Variants of a minibinder against a TSP type-1 domain of mouse THSD7B

The binder covered a largely hydrophobic patch on a TSP type-1 domain of mouse thrombospondin type-1 domain-containing protein 7B. The patch brought together the first residues of the domain, a strand with its adjoining loop, and a short helix, with several polar side chains among the nonpolar ones.

Target sequence: DLFQWEVSDWHRCLLVPGAQGEPRPRAVECVTAQHGLQHRTVRCLQKLNRTMVSNEICEHFAPQPPTEQACLIPCP

Starting binder, 94 residues: SVIRRLIRLFRLGLRRWRNNPRMLAEFIRALIGTLRTYARQQHRRHPRRYGRYKNEIDRVVRRIERKLRNPDLPVEELKRLFQELARLLMRIFH

Predicted starting complex, target first:
Amino acid sequence: DLFQWEVSDWHRCLLVPGAQGEPRPRAVECVTAQHGLQHRTVRCLQKLNRTMVSNEICEHFAPQPPTEQACLIPCP
Amino acid sequence: SVIRRLIRLFRLGLRRWRNNPRMLAEFIRALIGTLRTYARQQHRRHPRRYGRYKNEIDRVVRRIERKLRNPDLPVEELKRLFQELARLLMRIFH
Repeated sequence: DLFQWEVSDWHRCLLVPGAQGEPRPRAVECVTAQHGLQHRTVRCLQKLNRTMVSNEICEHFAPQPPTEQACLIPCP
Repeated sequence: SVIRRLIRLFRLGLRRWRNNPRMLAEFIRALIGTLRTYARQQHRRHPRRYGRYKNEIDRVVRRIERKLRNPDLPVEELKRLFQELARLLMRIFH
């Protein structure tokens, strides 16, 4: 079609805000990966000229791709 | 064709955003942008055809852009102007 969602690469996985009650263990003591979130930018583009337009335009044709997802921060 | 798709999208936008003039104006601007890019691409392929009609195309586009600046969006005028532009481009580029 003439409009398309464009996504960036996922940014680095970071600990969930408000999870500070469990500090990240040192590498030797880490036994379980921790849960985090990673984010990316999602933009609505016109295909022919690659110009950014309102996200509501792309939402008419397809659901917005996720801007965040769960991820794991592995033990070092 | 790209022109037929633009006409269908214009009609869709009129239905989808009939009660949202901000979004309708933004959508029409996006369609005009796509159409300008398409016309430039077709001009490279058919320079004499486009040159012959360039002034008419520019006039209609300027009228559409002027109407989009009106805060009380004149939807029926924009519909007529967009249809005029589409007919002109179909005649030139098939």

The target offered Phe3 and Gln46 on strands, Leu2, Leu48, Asn49 and Ser54 in loops, and Glu56, Ile57, His60 and Phe61 on the helix. The binder met them with its first two helices. All structures and effects on binding described here were computed by a predictive model, and none was measured in a laboratory. Each mutant of the binder was compared with its parent, the best design up to that point.

1. Arg5Thr shortened a helix 1 residue that lay against target Leu2. The mutant underperformed in silico, and the starting design remained the parent. No reliable pose emerged, so the reason was uncertain, but threonine may have been too short to cover the leucine as the aliphatic stem of arginine had.

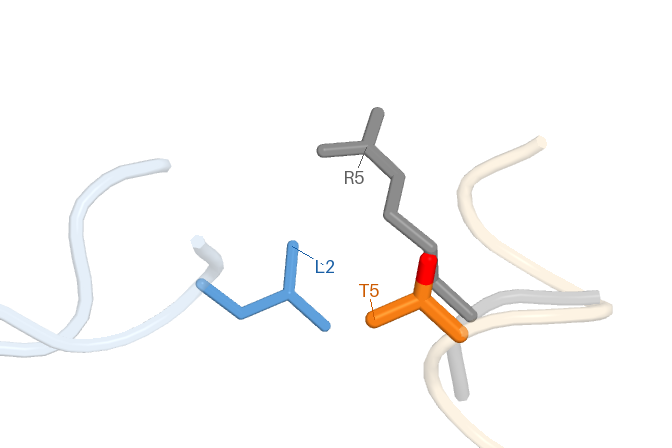
Arg5Thr beside target Leu2, with the old side chain in gray, the new one in orange and the target in blue. Only one of the repeated predictions is pictured each time, with dashes for its possible hydrogen bonds; the description keeps to bonds found in a majority of the models.

2. Arg5Trp/Trp17Glu changed two residues of helix 1, which had touched target Leu2 and Ile57, respectively. The pair came out behind in the prediction and was dropped. The binder could not be placed with confidence. Putting a carboxylate beside an isoleucine was a plausible cost, although the effects of the two mutations could not be separated.

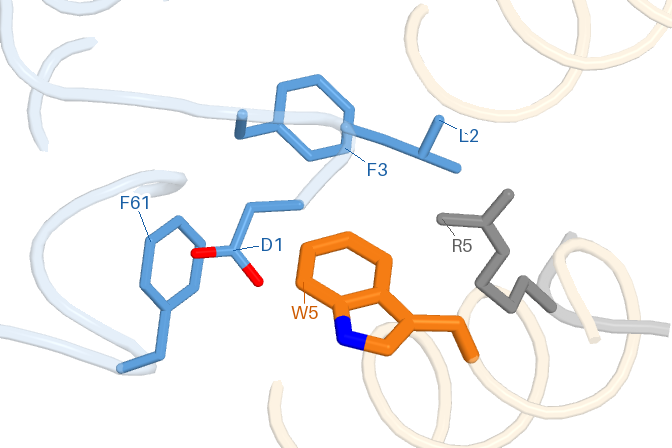
Arg5Trp with target Asp1, Leu2, Phe3 and Phe61.

3. Met23Ile introduced a branched side chain in helix 2, where methionine had rested on target Ser54 and Glu56. The calculation put it about level with the parent, which was retained. Ile23 contacted target Glu56 and Ile57, while binder Glu26 met target Val53 and hydrogen-bonded to target Ser54. Binder Leu6, Arg16 and Arg22 lost their respective contacts with target Leu2, His60 and Glu56, so gains and losses may have cancelled.

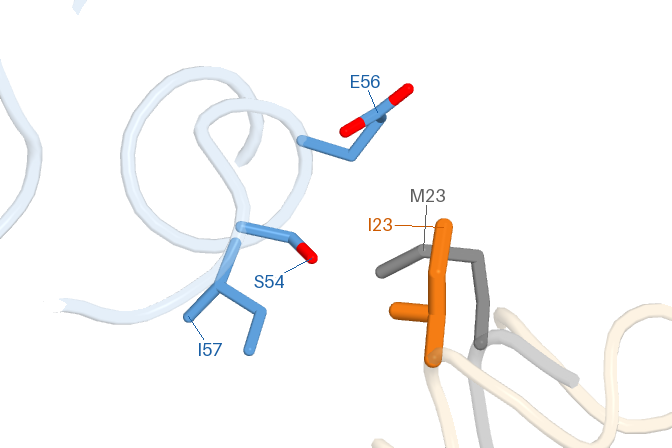
Met23Ile with target Ser54, Glu56 and Ile57.

4. Arg5Thr/Thr37Ser replaced the arginine over target Leu2 and removed a methyl group from a helix 2 residue touching target Leu48 and Asn49. The calculation disfavored this mutant, and it was set aside. Its binding geometry was uncertain. Since Arg5Thr had already underperformed alone, the result said little about serine at position 37.

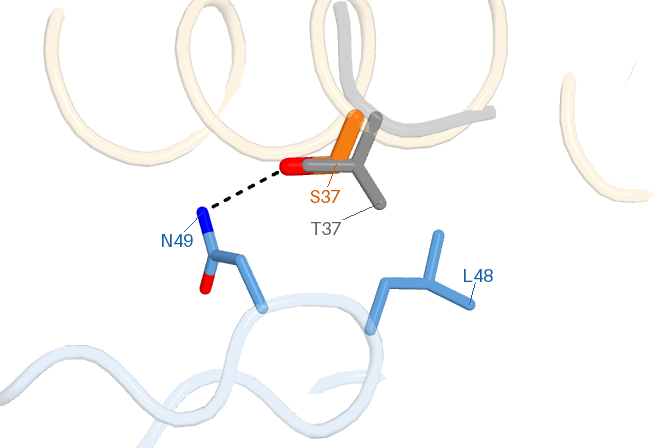
Thr37Ser with target Leu48 and Asn49.

5. Ala30Thr/Gly33Gln enlarged two small residues of helix 2. The alanine had sat against target Phe3 and Gln46, and the glycine had only grazed target Gln46 and Asn49. The mutant was expected to bind about as well as the parent and was not adopted. Without a dependable pose, this was only weak evidence that the larger side chains could be accommodated.

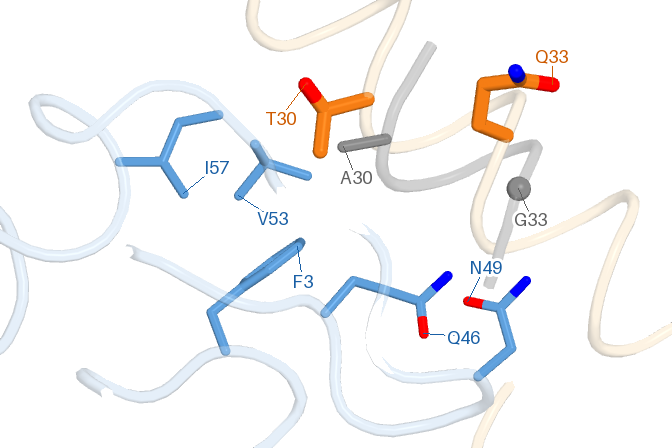
Ala30Thr/Gly33Gln with target Phe3, Gln46, Asn49, Val53 and Ile57.

6. Arg16Gln/Ala30Tyr removed the charge of a helix 1 residue lying on target His60 and put a ring in place of the alanine facing target Phe3 and Gln46. The result was expected to be a weaker binder, so the parent stayed. The modelled placement was unreliable. Tyrosine may have been too bulky where threonine had seemed tolerable, but the loss of the arginine could also have mattered.

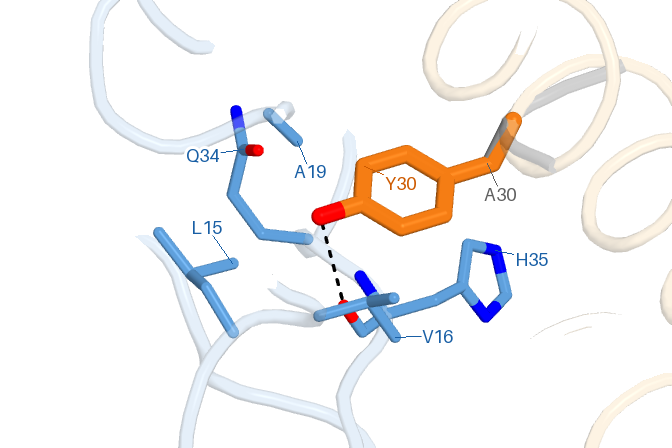
Ala30Tyr, with the old binder laid onto the new pose and target Leu15, Val16, Ala19, Gln34 and His35 drawn.

7. Met23His exchanged the flexible thioether beside target Ser54 and Glu56 for an imidazole. It came out behind in the prediction and was discarded. No trustworthy contacts could be read from the model. Given that isoleucine had been tolerated, the position seemed to suit an aliphatic side chain better than a rigid, polar ring.

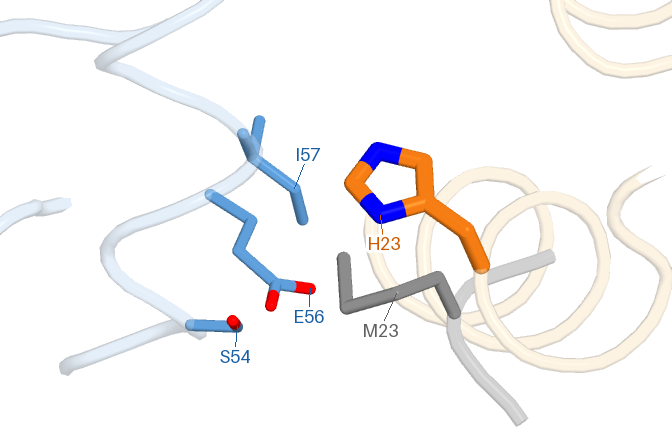
Met23His with target Ser54, Glu56 and Ile57.

8. Phe27Ile removed the helix 2 ring that spanned target Phe3 and Ile57. This mutant underperformed in silico, and phenylalanine was kept. The model did not settle on a pose. Because isoleucine is also hydrophobic, the reach and flat shape of the ring probably mattered in addition to its nonpolar character.

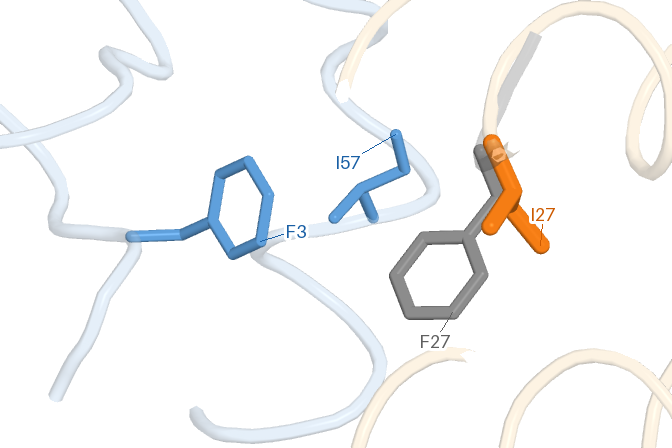
Phe27Ile with target Phe3 and Ile57.

9. Trp17Phe put a smaller aromatic residue in helix 1, where the indole had leaned on target Ile57. It was disfavored by the calculation and went no further. The arrangement of the complex was left in doubt. Phenylalanine may have covered too little of the target helix, a reading also consistent with the earlier mutant containing Trp17Glu.

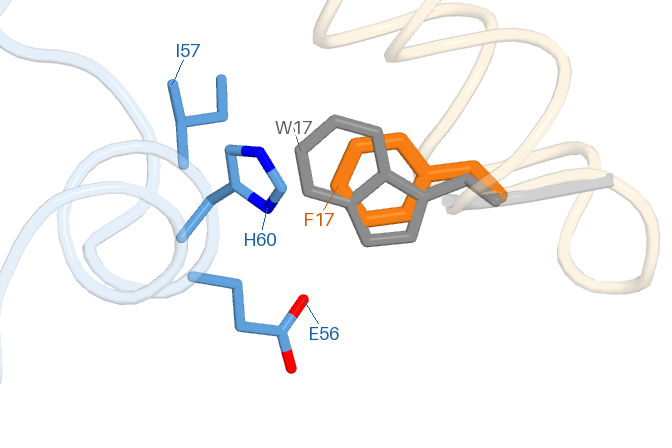
Trp17Phe with target Glu56, Ile57 and His60.

10. Arg22Asn replaced the helix 2 residue that formed a salt bridge with target Glu56. The prediction was essentially unchanged, and the parent was retained. Asn22 made no persistent contact with the target. The bridge therefore appeared to contribute little, as is common for ion pairs that compete with water.

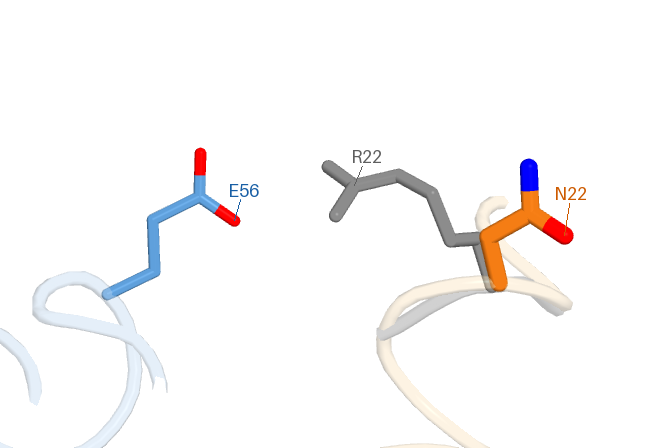
Arg22Asn with target Glu56.

11. Glu26Tyr placed an aromatic ring at a helix 2 position that had only brushed target Ser54 and Ile57. The mutant was expected to be a weaker binder and was not pursued. With no credible pose, contacts could not explain the result. The ring may have crowded the interface, or the glutamate may have offered useful polar interactions.

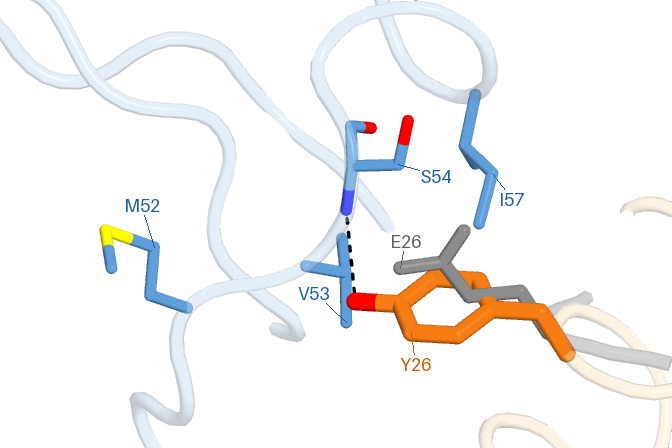
Glu26Tyr with target Met52, Val53, Ser54 and Ile57.

12. Leu6Ala/Asn20Asp trimmed a helix 1 leucine that touched target Leu2 and added a charge to a loop residue with no lasting target contact. The pair outperformed the starting design in silico and became the parent. Ala6 scarcely reached target Leu2, while binder Val2 gained a contact with target Leu48. Asp20 lay near the like-charged target Glu56, whose salt bridge with binder Arg22 disappeared. The smaller residue may have let helix 1 settle differently, but the contacts gave no clear explanation, and neither mutation was tested alone.

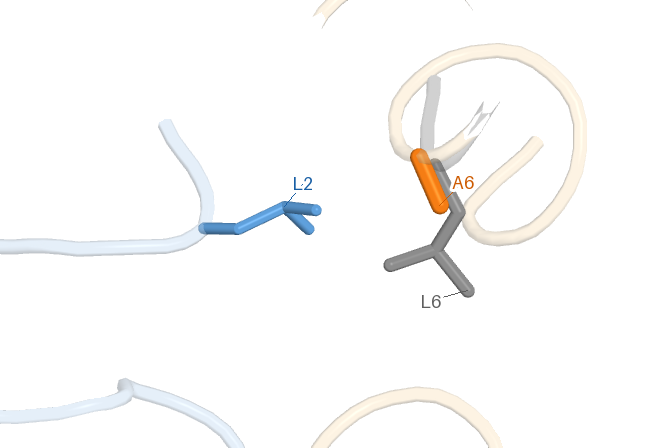
Leu6Ala with target Leu2.

13. Asp20Glu/Thr34Phe lengthened the loop acid near target Glu56 and replaced a helix 2 threonine that touched target Leu2 and made side-chain and backbone hydrogen bonds to target Gln46. The mutant came out behind its parent in the prediction and was dropped. Glu20 had no stable partner, and Phe34 lay against target Leu2, Gln46 and Leu48 without those bonds. Binder Tyr38 reached target Leu48, but binder Val2, Arg5 and Met23 lost contact with target Leu48, Leu2 and Ser54, respectively. Trading hydrogen bonds for bulk was a possible cause, though Asp20Glu may have contributed.

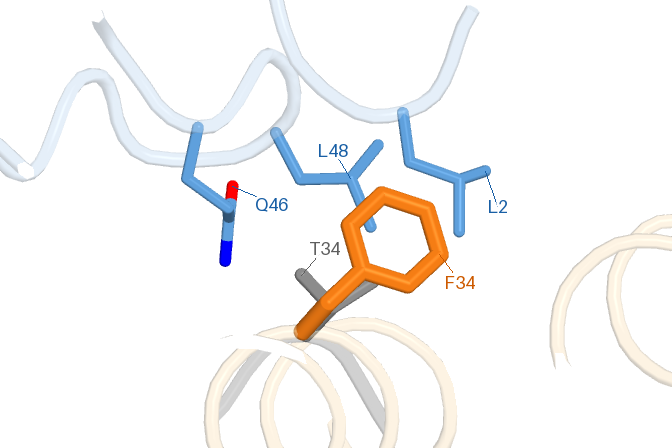
Thr34Phe with target Leu2, Gln46 and Leu48.

14. Leu9Ala cut back a helix 1 side chain nestled among target Leu2, Phe3 and Phe61. The calculation showed no clear preference, and leucine stayed. Ala9 only skimmed target Leu2. Binder Arg16 formed a salt bridge with target Glu56, which binder Trp17 also touched. The backbone hydrogen bond to target Gln46 passed from binder Thr34 to Ala30, and Thr34 left target Leu2. These adjustments may have offset the lost hydrophobic contact.

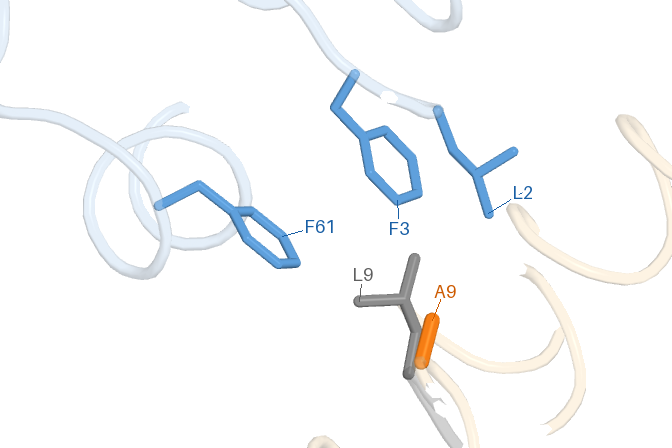
Leu9Ala with target Leu2, Phe3 and Phe61.

15. Thr34His changed only the threonine that touched target Leu2 and hydrogen-bonded to target Gln46. It underperformed in silico by a wide margin and was rejected. No convincing pose was obtained. Together with the mutant containing Thr34Phe, this suggested that the site needed a compact hydrogen-bonding side chain, for which even a polar ring was a poor substitute.

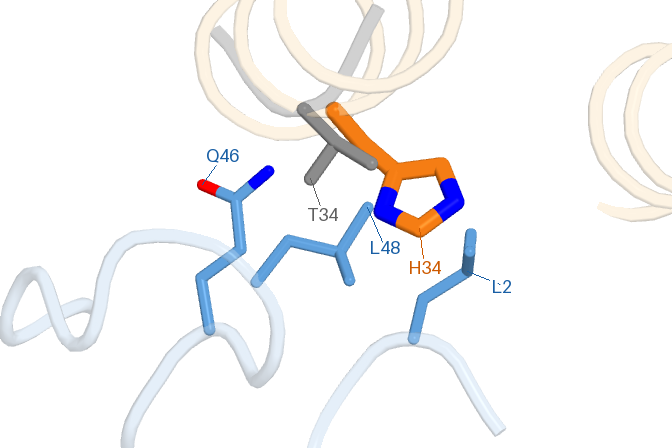
Thr34His with target Leu2, Gln46 and Leu48.

16. Gly33Asp added an acidic side chain in helix 2, where glycine made marginal contact with target Gln46 and Asn49. The mutant came out slightly ahead in the prediction and was carried forward as the parent. Asp33 touched the same residues just as lightly, so contacts did not account for the small gain. Replacing a flexible glycine may have steadied the helix.

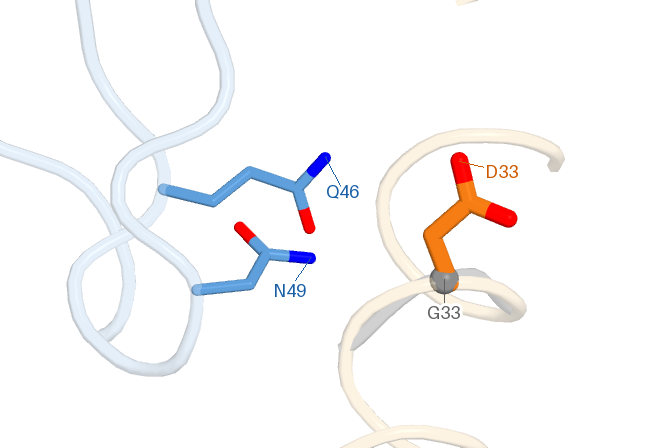
Gly33Asp with target Gln46 and Asn49.

17. Leu9Ala/Met23Ile altered both the leucine among target Leu2, Phe3 and Phe61 and the methionine on target Ser54 and Glu56. The combination roughly matched the parent in silico and was not kept. Ala9 hardly met target Leu2, and Ile23 contacted target Glu56. Binder Glu26 hydrogen-bonded to target Ser54 and touched target Ile57, binder Phe27 reached target Phe61, and binder Asp20 was no longer close to target Glu56. These changes may have balanced the lost packing and the looser hold of binder Thr34, which gave up target Leu2 and its backbone bond to target Gln46.

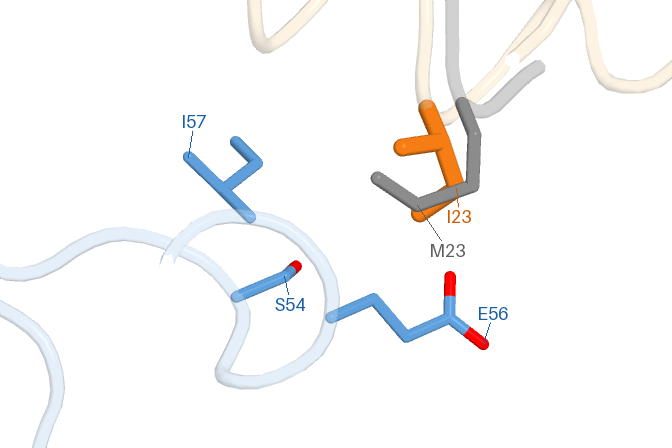
Met23Ile with target Ser54, Glu56 and Ile57.

18. Met23Thr put a short, polar residue in place of the methionine on target Ser54 and Glu56. The calculation disfavored it, and methionine remained. Thr23 hydrogen-bonded to target Glu56, and binder Glu26 touched target Ile57. However, binder Thr34 lost its backbone bond to target Gln46, and binder Thr37 lost both packing and a hydrogen bond with target Asn49. As with histidine, polarity seemed a poor exchange for nonpolar surface. Branching was a less likely cause, since isoleucine had been tolerated.

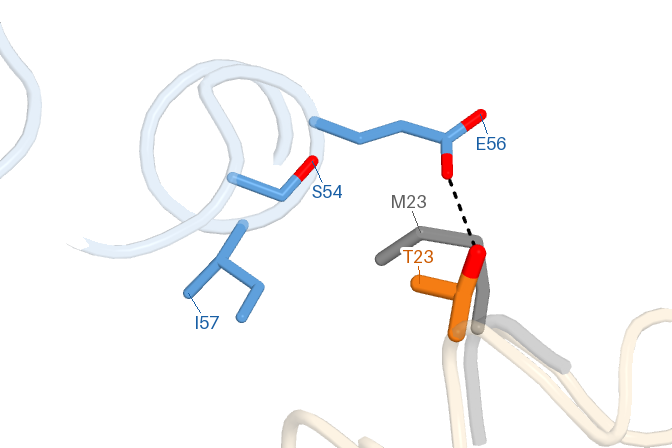
Met23Thr with target Ser54, Glu56 and Ile57.

19. Leu12Ser introduced a small hydroxyl side chain in helix 1, where the parent's leucine made only glancing contact with target His60. The mutant was favored by the calculation and replaced the parent. Ser12 hydrogen-bonded to target His60, and binder Gln41 gained a hydrogen bond to the backbone of target Leu48. A polar partner probably suited the imidazole better than a leucine that hardly engaged it.

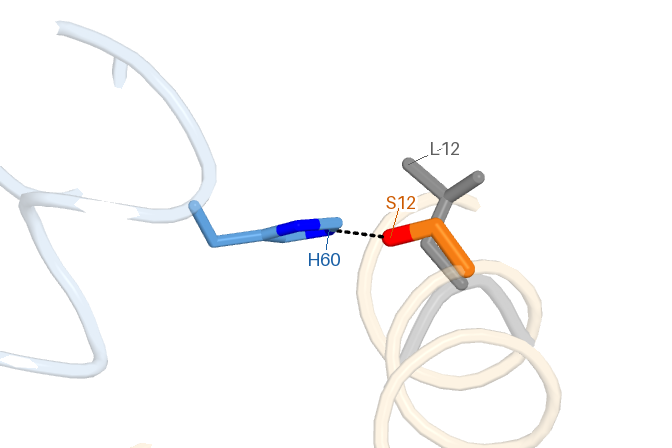
Leu12Ser with target His60.

The best design overall was mutant 19, which carried Leu6Ala/Leu12Ser/Asn20Asp/Gly33Asp. It was expected to be a far stronger binder than the starting design, and its interface was predicted with moderate confidence.

Final sequence: SVIRRAIRLFRSGLRRWRNDPRMLAEFIRALIDTLRTYARQQHRRHPRRYGRYKNEIDRVVRRIERKLRNPDLPVEELKRLFQELARLLMRIFH

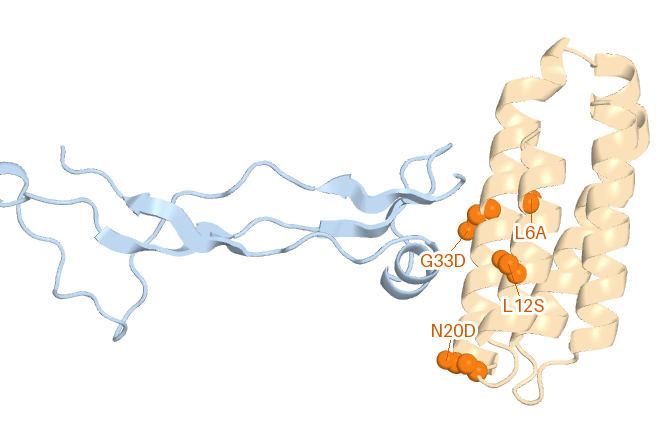
The whole final complex, with the target in pale blue, the binder in pale orange and the side chains that differ from the start as orange spheres.

Taken together, the predictions favored a binder with large aromatic residues over the hydrophobic patch: Phe27 against target Phe3, Ile57 and Phe61, and Trp17 against target Ile57 and His60. Binder Ala30 and Leu31 added cover on target Phe3. The long Arg5 was preferred beside target Leu2, and position 23 did best with a nonpolar methionine or isoleucine, even next to target Glu56.

Around that core, the predictions favored small hydroxyl side chains facing polar partners, notably binder Thr34 at target Gln46 and Ser12 at target His60. Binder Thr37 made a similar bond to target Asn49 but was never varied alone. Aspartate was slightly preferred to glycine at position 33, and Ala6 and Asp20 were supported only as a pair. Binder Leu9 and the Arg22 salt bridge could each be given up with little predicted effect. The changes to avoid, by these calculations, were shrinking the aromatics at 17 and 27, shortening Arg5 to threonine, making position 23 polar, and placing rings at 26, 34 or, less certainly, 30.